Client: The target is Tetratricopeptide repeat domain 32, from Lacertinae.

Target sequence: MDRGSTAESAPALNVLRDAHAAFREQRYERAEELYSSYIEYCACVSSHDLATAFNNRGQIKYLRVDFYEAMEDYTSAIEAWPEFEVPYYNRGLILYRLGFFDEAMKDFNKVLELNPKFEDASLSLKQTILDKEEKLKRNY

Starting binder: MKKLTPEERQEEYEKQVKEIIRKYKDEYINREATEEDKKEKLPIRYSDGTVDYYSKADLFIKPKAFNR

Modelled complex:
């Protein structure tokens, strides 16, 4: 429980609830609008809910293949809640897909530091190492 | 053939990876990878004639929303 955190108002909590519902229903344009509204009006209130809003908005941008914009949201999620392993994994995945293997490995290692049982990060780290080694062999 | 700078090569790579991801979006959103997917390699063809390969299985590794 965060000490000294200002409790979110009922309208802010309603916006976040509605954003999550729209996201689950795959209404991504609406979910993005609601997450953006939450972020703009509630950014200084709850670091964990703010991080969740950033992370899920990043997910929406990822689905549009807006990778650099998604990474910005994942980075903002990390800044709001540095012990939240999920956006590190998500940013690492984008970095891996863009071929930035060293950077991806750094993020996946951070995930495993925070949550050693994060199986997907372990698998993604192994795959990133293999792909980096394979690319080095091909780039003679 | 004209040799690509590292920056030009990265640009061609990113463009083609994004095209692959968009092409297969409905598949990897709606199902799990099969053993055939794990074997399939999708070419990344550079303008200098060289080729890299992108594993189709990697499309099924998904980012995670935080769902409570």
């Amino acid at each position: 429980m965060d000490r000294g955190s200002t409790a979110e108002s009922a309208p802010a909590l309603n916006v976040l609830r509605d954003a999550h519902a729209a996201f689950r229903e795959q209404r991504y344009e609406r979910a993005e609008e609601l997450y953006s509204s939450y972020i703009e009006y509630c950014a200084c209130v709850s670091s964990h809910d703010l991080a969740t809003a950033f992370n899920n908005r990043g997910q929406i941008k990822y689905l549009r293949v807006d990778f650099y914009e998604a990474m910005e949201d994942y980075t903002s999620a990390i800044e709001a809640w540095p012990e939240f392993e999920v956006p590190y994994y998500n940013r690492g995945l984008i970095l891996y897909r863009l071929g930035f293997f060293d950077e991806a490995m750094k993020d996946f290692n951070k995930v495993l530091e925070l949550n050693p049982k994060f199986e997907d990060a372990s698998l993604s780290l192994k795959q990133t190492i293999l792909d980096k080694e394979e690319k080095l062999k091909r780039n003679y | 053939m004209k040799k690509l700078t590292p920056e030009e090569r990265q640009e061609e790579y990113e463009k083609q990876v994004k095209e692959i991801i968009r092409k297969y979006k409905d598949e990897y959103i709606n199902r799990e990878a099969t053993e055939e997917d794990k074997k399939e390699k999708l070419p990344i063809r550079y303008s200098d004639g060289t080729v890299d390969y992108y594993s189709k299985a990697d499309l099924f590794i998904k980012p995670k929303a935080f769902n409570r």

Consultant: The structures and outcomes discussed here are a model's predictions, plausible but unconfirmed by measurement.

Client: What does K25R do in the binder's first helix?

Consultant: It ranks level with the parent, meaning the best design so far, and is not kept. Lysine and arginine both hydrogen-bond to the backbone of target Leu63.

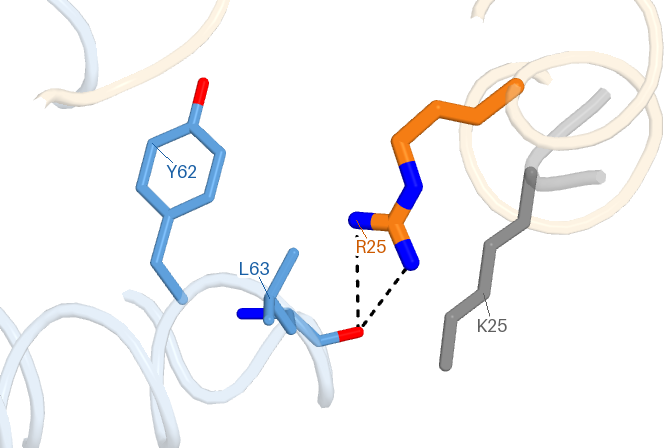
K25R beside target Tyr62 and Leu63, with the old side chain gray, the new one orange and target residues blue. These views use one predicted model apiece and draw its polar contacts as dashes; the text counts only contacts that most of the models share.

Client: And K64R, in the binder's C-terminal loop?

Consultant: Computed binding holds steady, so Lys64 stays. Arginine preserves the salt bridge to target Asp120, the packing against Tyr89 and Phe118, and the backbone hydrogen bonds to Asn55 and Asn90. Either long, positive side chain seems to serve.

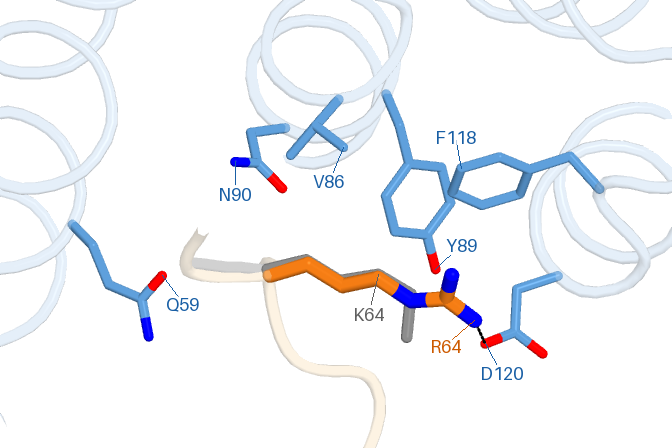
K64R among target Tyr89, Asn90, Phe118 and Asp120.

Client: What about R68L, at the tip of that loop?

Consultant: This candidate ranks better and becomes the parent. Arginine only grazes target His20 and Asp49, whereas leucine settles against His20, Phe23 and Arg24. A nonpolar side chain probably suits those rings and avoids placing a positive charge near target Arg24.

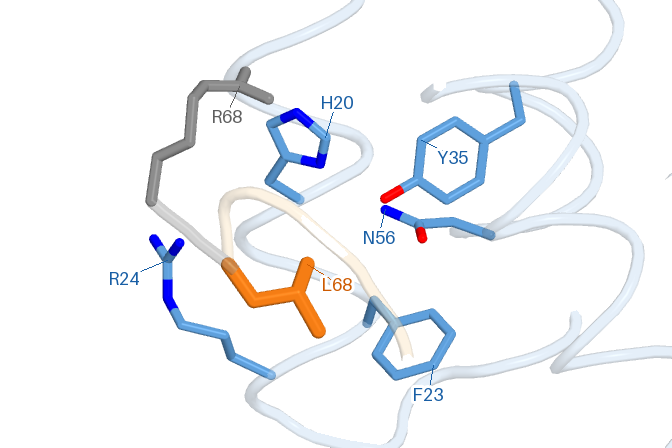
R68L near target His20, Phe23 and Arg24, with the old binder laid onto the new pose.

Client: How does V17W + I21S fare in the first helix?

Consultant: It ties with the parent, and neither substitution is kept. Binder Trp17 rests on target Arg97, which valine hardly reaches, but Ser21 retains only Val65 of isoleucine's target partners, losing Phe67. Elsewhere, binder Tyr13 gains packing with target Arg97, binder Tyr54 loses its hydrogen bond to it, and binder Pro63 leaves target Gln59. Gains and losses may cancel.

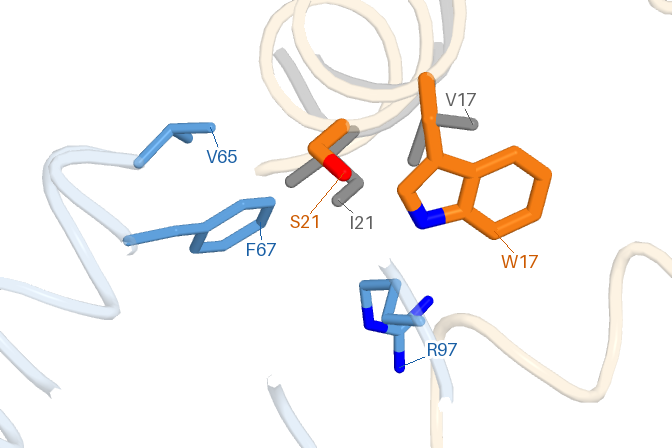
V17W + I21S beside target Val65, Phe67 and Arg97.

Client: What does K25R do with Leu68 in place?

Consultant: The ranking is again essentially unchanged, and Lys25 remains. Both residues make the same hydrogen bond to the backbone of target Leu63.

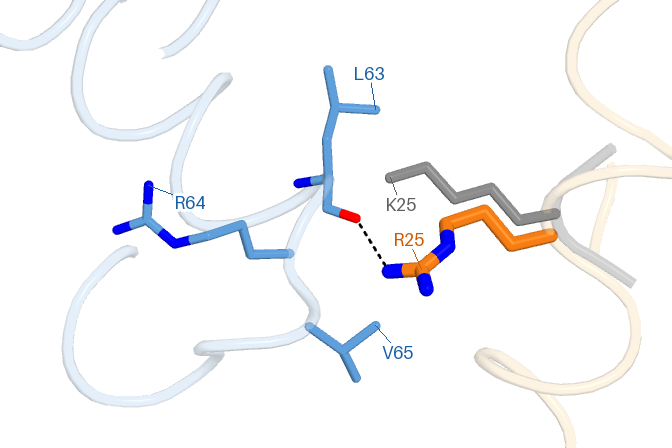
K25R beside target Leu63, Arg64 and Val65.

Client: And K62M, in the C-terminal loop?

Consultant: Computed binding goes up, so Met62 joins the parent. Lysine merely brushes target Tyr89 and Leu93, while methionine lies against Tyr62. Removing a charge beside these largely nonpolar residues may matter as much as the new contact.

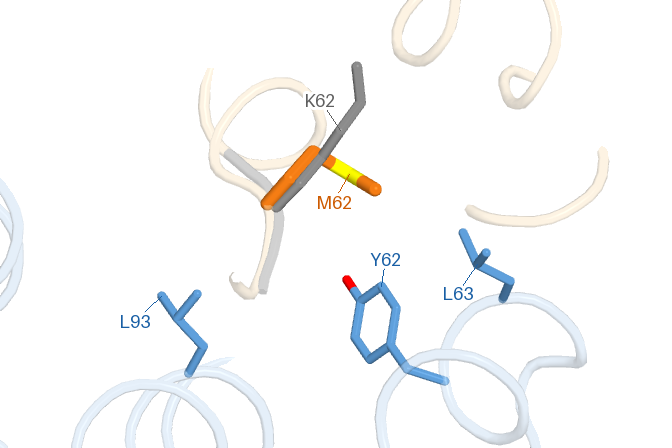
K62M near target Tyr62, Leu63 and Leu93.

Client: What happens with K25L + A65S, pairing the first helix with the loop?

Consultant: The pair ranks worse and is dropped. Binder Leu25 touches target Leu63 but cannot make lysine's hydrogen bond. Binder Ser65 keeps alanine's contact with target Phe23 and adds a backbone hydrogen bond to Gln59. A hydroxyl may be unwelcome beside that ring, but the two effects cannot be separated.

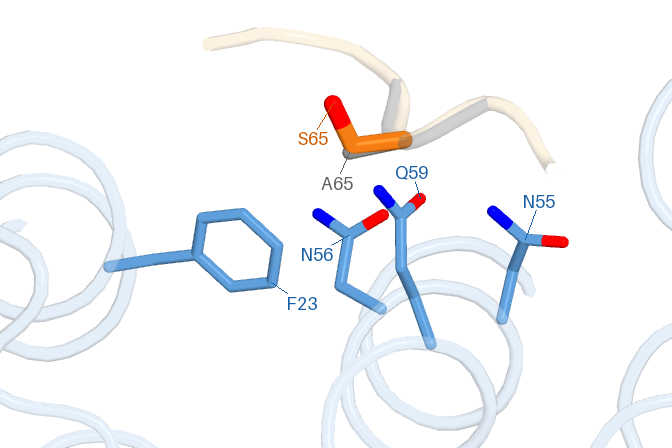
A65S among target Phe23, Asn55, Asn56 and Gln59.

Client: What about L59E, in the third helix?

Consultant: Computed binding goes down sharply, so Leu59 stays. Leucine only skims target Arg97, and glutamate finds no lasting partner. Yet the binder shifts, separating its Lys64 from target Phe118 and its Leu68 from target His20. Leucine may help hold the binder's shape, positioning the loop that follows.

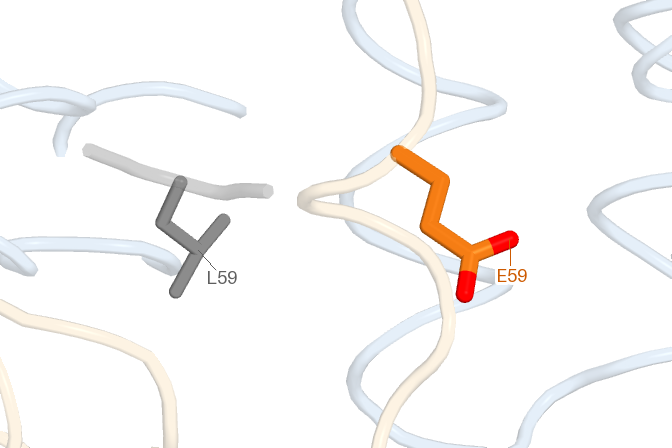
L59E, with the old binder laid onto the new pose and no target residue close enough to draw.

Client: How does K18I + I21F do in the first helix?

Consultant: It ranks better, and both substitutions carry forward. Binder Phe21 keeps isoleucine's contacts with target Val65 and Phe67 and also reaches Arg97, while Ile18 has less contact with Val65 and Phe67 than lysine does. Binder Ile29 now meets target Leu63. In exchange, binder Tyr13 and Lys25 lose hydrogen bonds to the target backbone, and binder Asp58 leaves target Tyr96. The aromatic ring plausibly covers this patch better, though neither substitution can take sole credit.

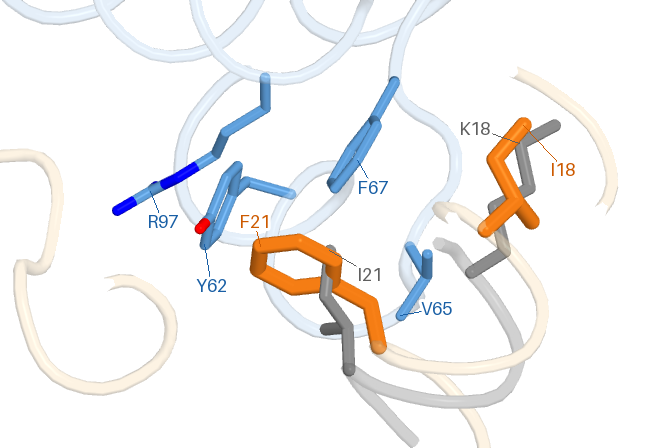
K18I + I21F beside target Tyr62, Val65, Phe67 and Arg97.

Client: And P63A, in the C-terminal loop?

Consultant: That ranks far worse and is discarded. Proline nestles among target Gln59, Tyr62, Asn90 and Leu93, with a backbone hydrogen bond to Gln59. With alanine, the binder cannot be placed reliably. Proline's ring probably both fills this hollow and restrains the loop.

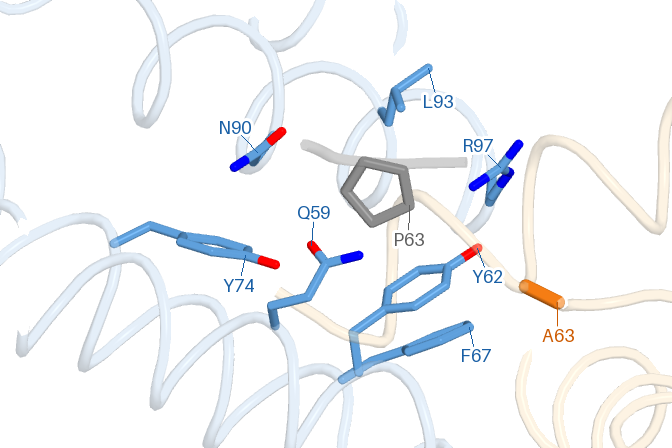
P63A laid onto the parent's pose, near target Gln59, Tyr62, Asn90 and Leu93.

Client: What comes of F21I + I61L, in the first helix and the loop?

Consultant: Computed binding goes down steeply, and the parent stands. Binder Ile21 touches the same target residues as phenylalanine. Leu61 trades isoleucine's packing with target Leu93 and backbone hydrogen bond to Arg97 for packing with Tyr96 and a backbone bond to Tyr62. New contacts elsewhere, including a salt bridge from binder Arg22 to target Asp66, do not compensate. The rearrangement at position 61 is a plausible cause, but losing the ring at 21 may contribute.

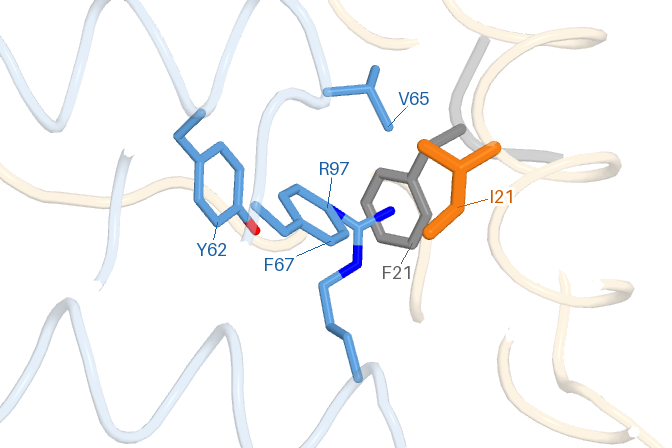
F21I beside target Tyr62, Val65, Phe67 and Arg97.

Client: What about P63I + A65Y, both in the loop?

Consultant: This candidate ranks far worse and is set aside. No dependable bound arrangement emerges to replace the parent's, where Pro63 sits against target Tyr62 and its neighbours and Ala65 against target Phe23. Losing proline could suffice, as P63A suggests, so tyrosine's own effect is unknown.

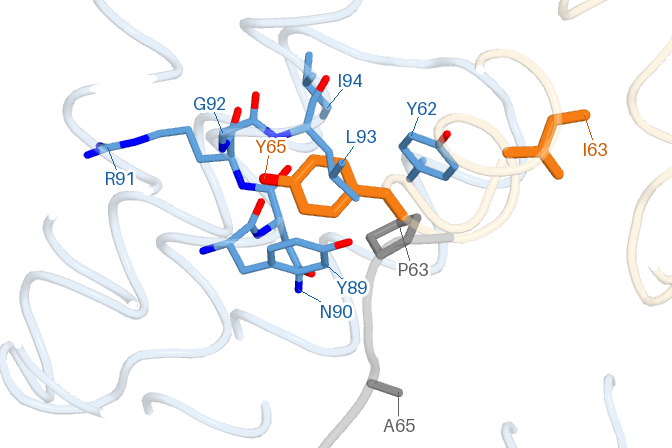
P63I + A65Y laid onto the parent's pose, near target Tyr62, Tyr89, Asn90 and Leu93.

Client: And I29K, in the first helix?

Consultant: Computed binding hardly moves, so Ile29 is retained. Lysine also leans on target Leu63, presumably through its hydrocarbon stem. Added contacts of binder Ile18 with target Leu98 and binder Lys25 with target Val65 bring no evident benefit.

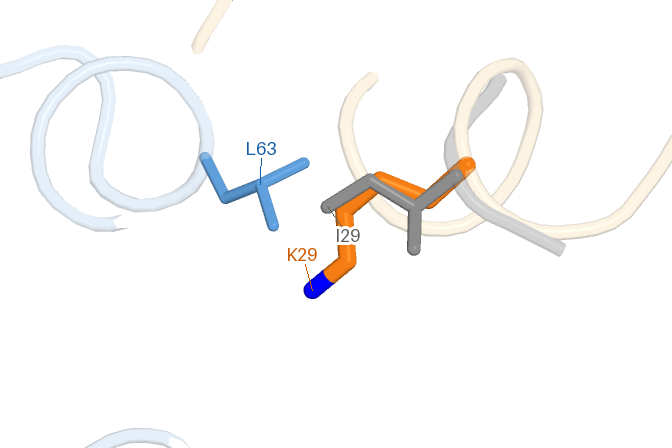
I29K beside target Leu63.

Client: How about D37L + F66Y, in the second helix and the loop?

Consultant: Together they rank worse, and neither is adopted. Binder position 37 has no stable target contact with either residue. Tyr66, like phenylalanine, lies against target Thr52 and Phe84 and makes a backbone hydrogen bond to Asn56. Binder Arg22 even gains a salt bridge to target Asp66, so the contacts do not explain the decline.

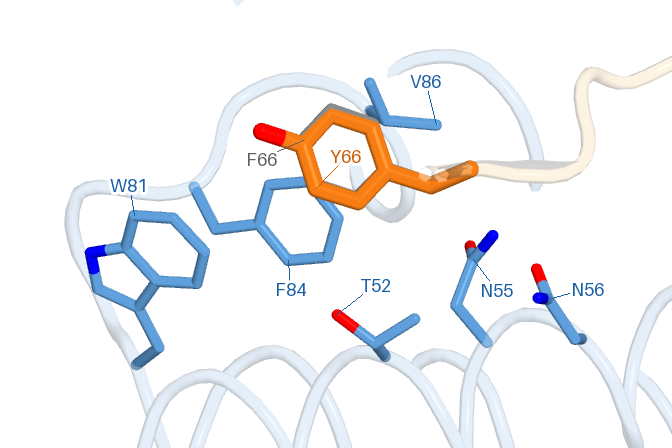
F66Y among target Thr52, Asn56, Trp81 and Phe84.

Client: What does I29Y do in the first helix?

Consultant: Computed binding goes down, leaving Ile29 in place. Tyrosine keeps the contact with target Leu63 and adds a hydrogen bond to its backbone, while binder Ile18 gains contact with target Phe67. Those gains leave the result unexplained, though the bulky ring may fit less comfortably than isoleucine or lysine.

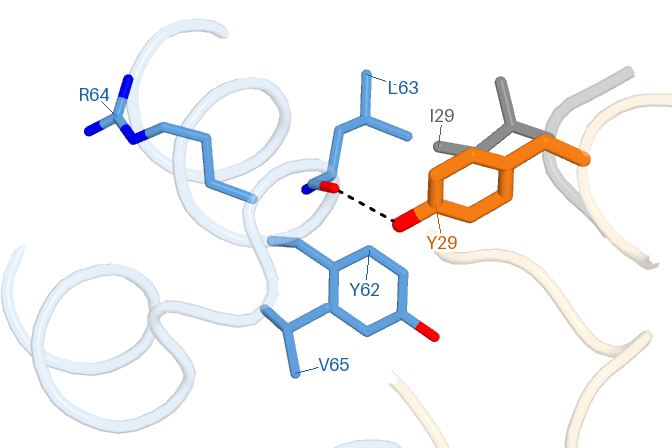
I29Y beside target Tyr62, Leu63, Arg64 and Val65.

Client: And M62Q + F66Y, both in the loop?

Consultant: The pair ranks about even with the parent and is not kept. Binder Tyr66 again matches phenylalanine's contacts. Gln62 gives up methionine's packing and only brushes target Tyr62, Tyr89, Leu93 and Arg97. This hints that K62M helps mainly by removing lysine, and that tyrosine at 66 can be tolerated.

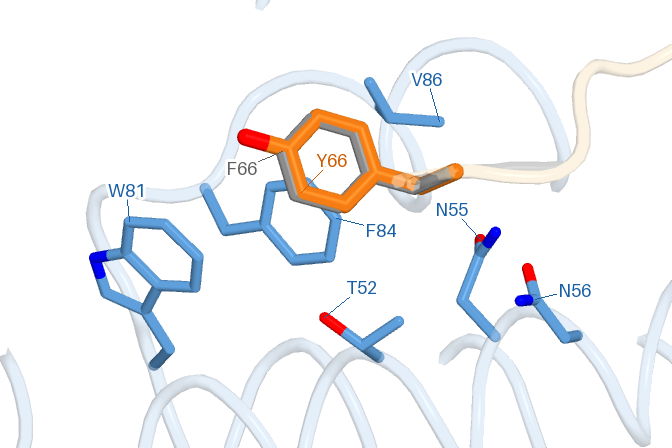
F66Y near target Thr52, Asn55, Asn56 and Phe84.

Client: Which design ranks best overall?

Consultant: The one carrying K18I + I21F + K62M + R68L. It ranks far better than the start, and its interface is predicted with confidence.

Its sequence: MKKLTPEERQEEYEKQVIEIFRKYKDEYINREATEEDKKEKLPIRYSDGTVDYYSKADLFIMPKAFNL

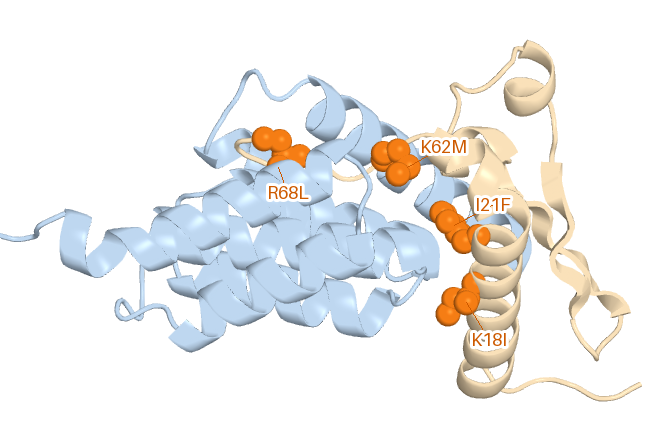
The whole final complex, with the target pale blue, the binder pale orange and side chains that differ from the start as orange spheres.

Client: What does this target want from a binder?

Consultant: The predictions favor a loop built around binder Pro63, with backbone hydrogen bonds to target Asn55, Asn56, Gln59, Asn90 and Arg97. Along that loop, they favor isoleucine at 61, an uncharged residue such as methionine at 62, and lysine or arginine at 64 to pair with target Asp120. Alanine at 65 and leucine at 68 cover target Phe23, and an aromatic ring at 66 meets target Phe84.

In the binder's first helix, they favor Phe21, accompanied by Ile18, over target Val65, Phe67 and Arg97, with isoleucine or lysine at 29. Binder Gln10, Tyr13 and Glu14 gather around target Leu98, and binder Asp52 pairs with target Arg138, though no candidate varies them.

The predictions argue against replacing binder Pro63, putting glutamate at 59 or tyrosine at 29, and the combinations F21I + I61L, K25L + A65S and D37L + F66Y.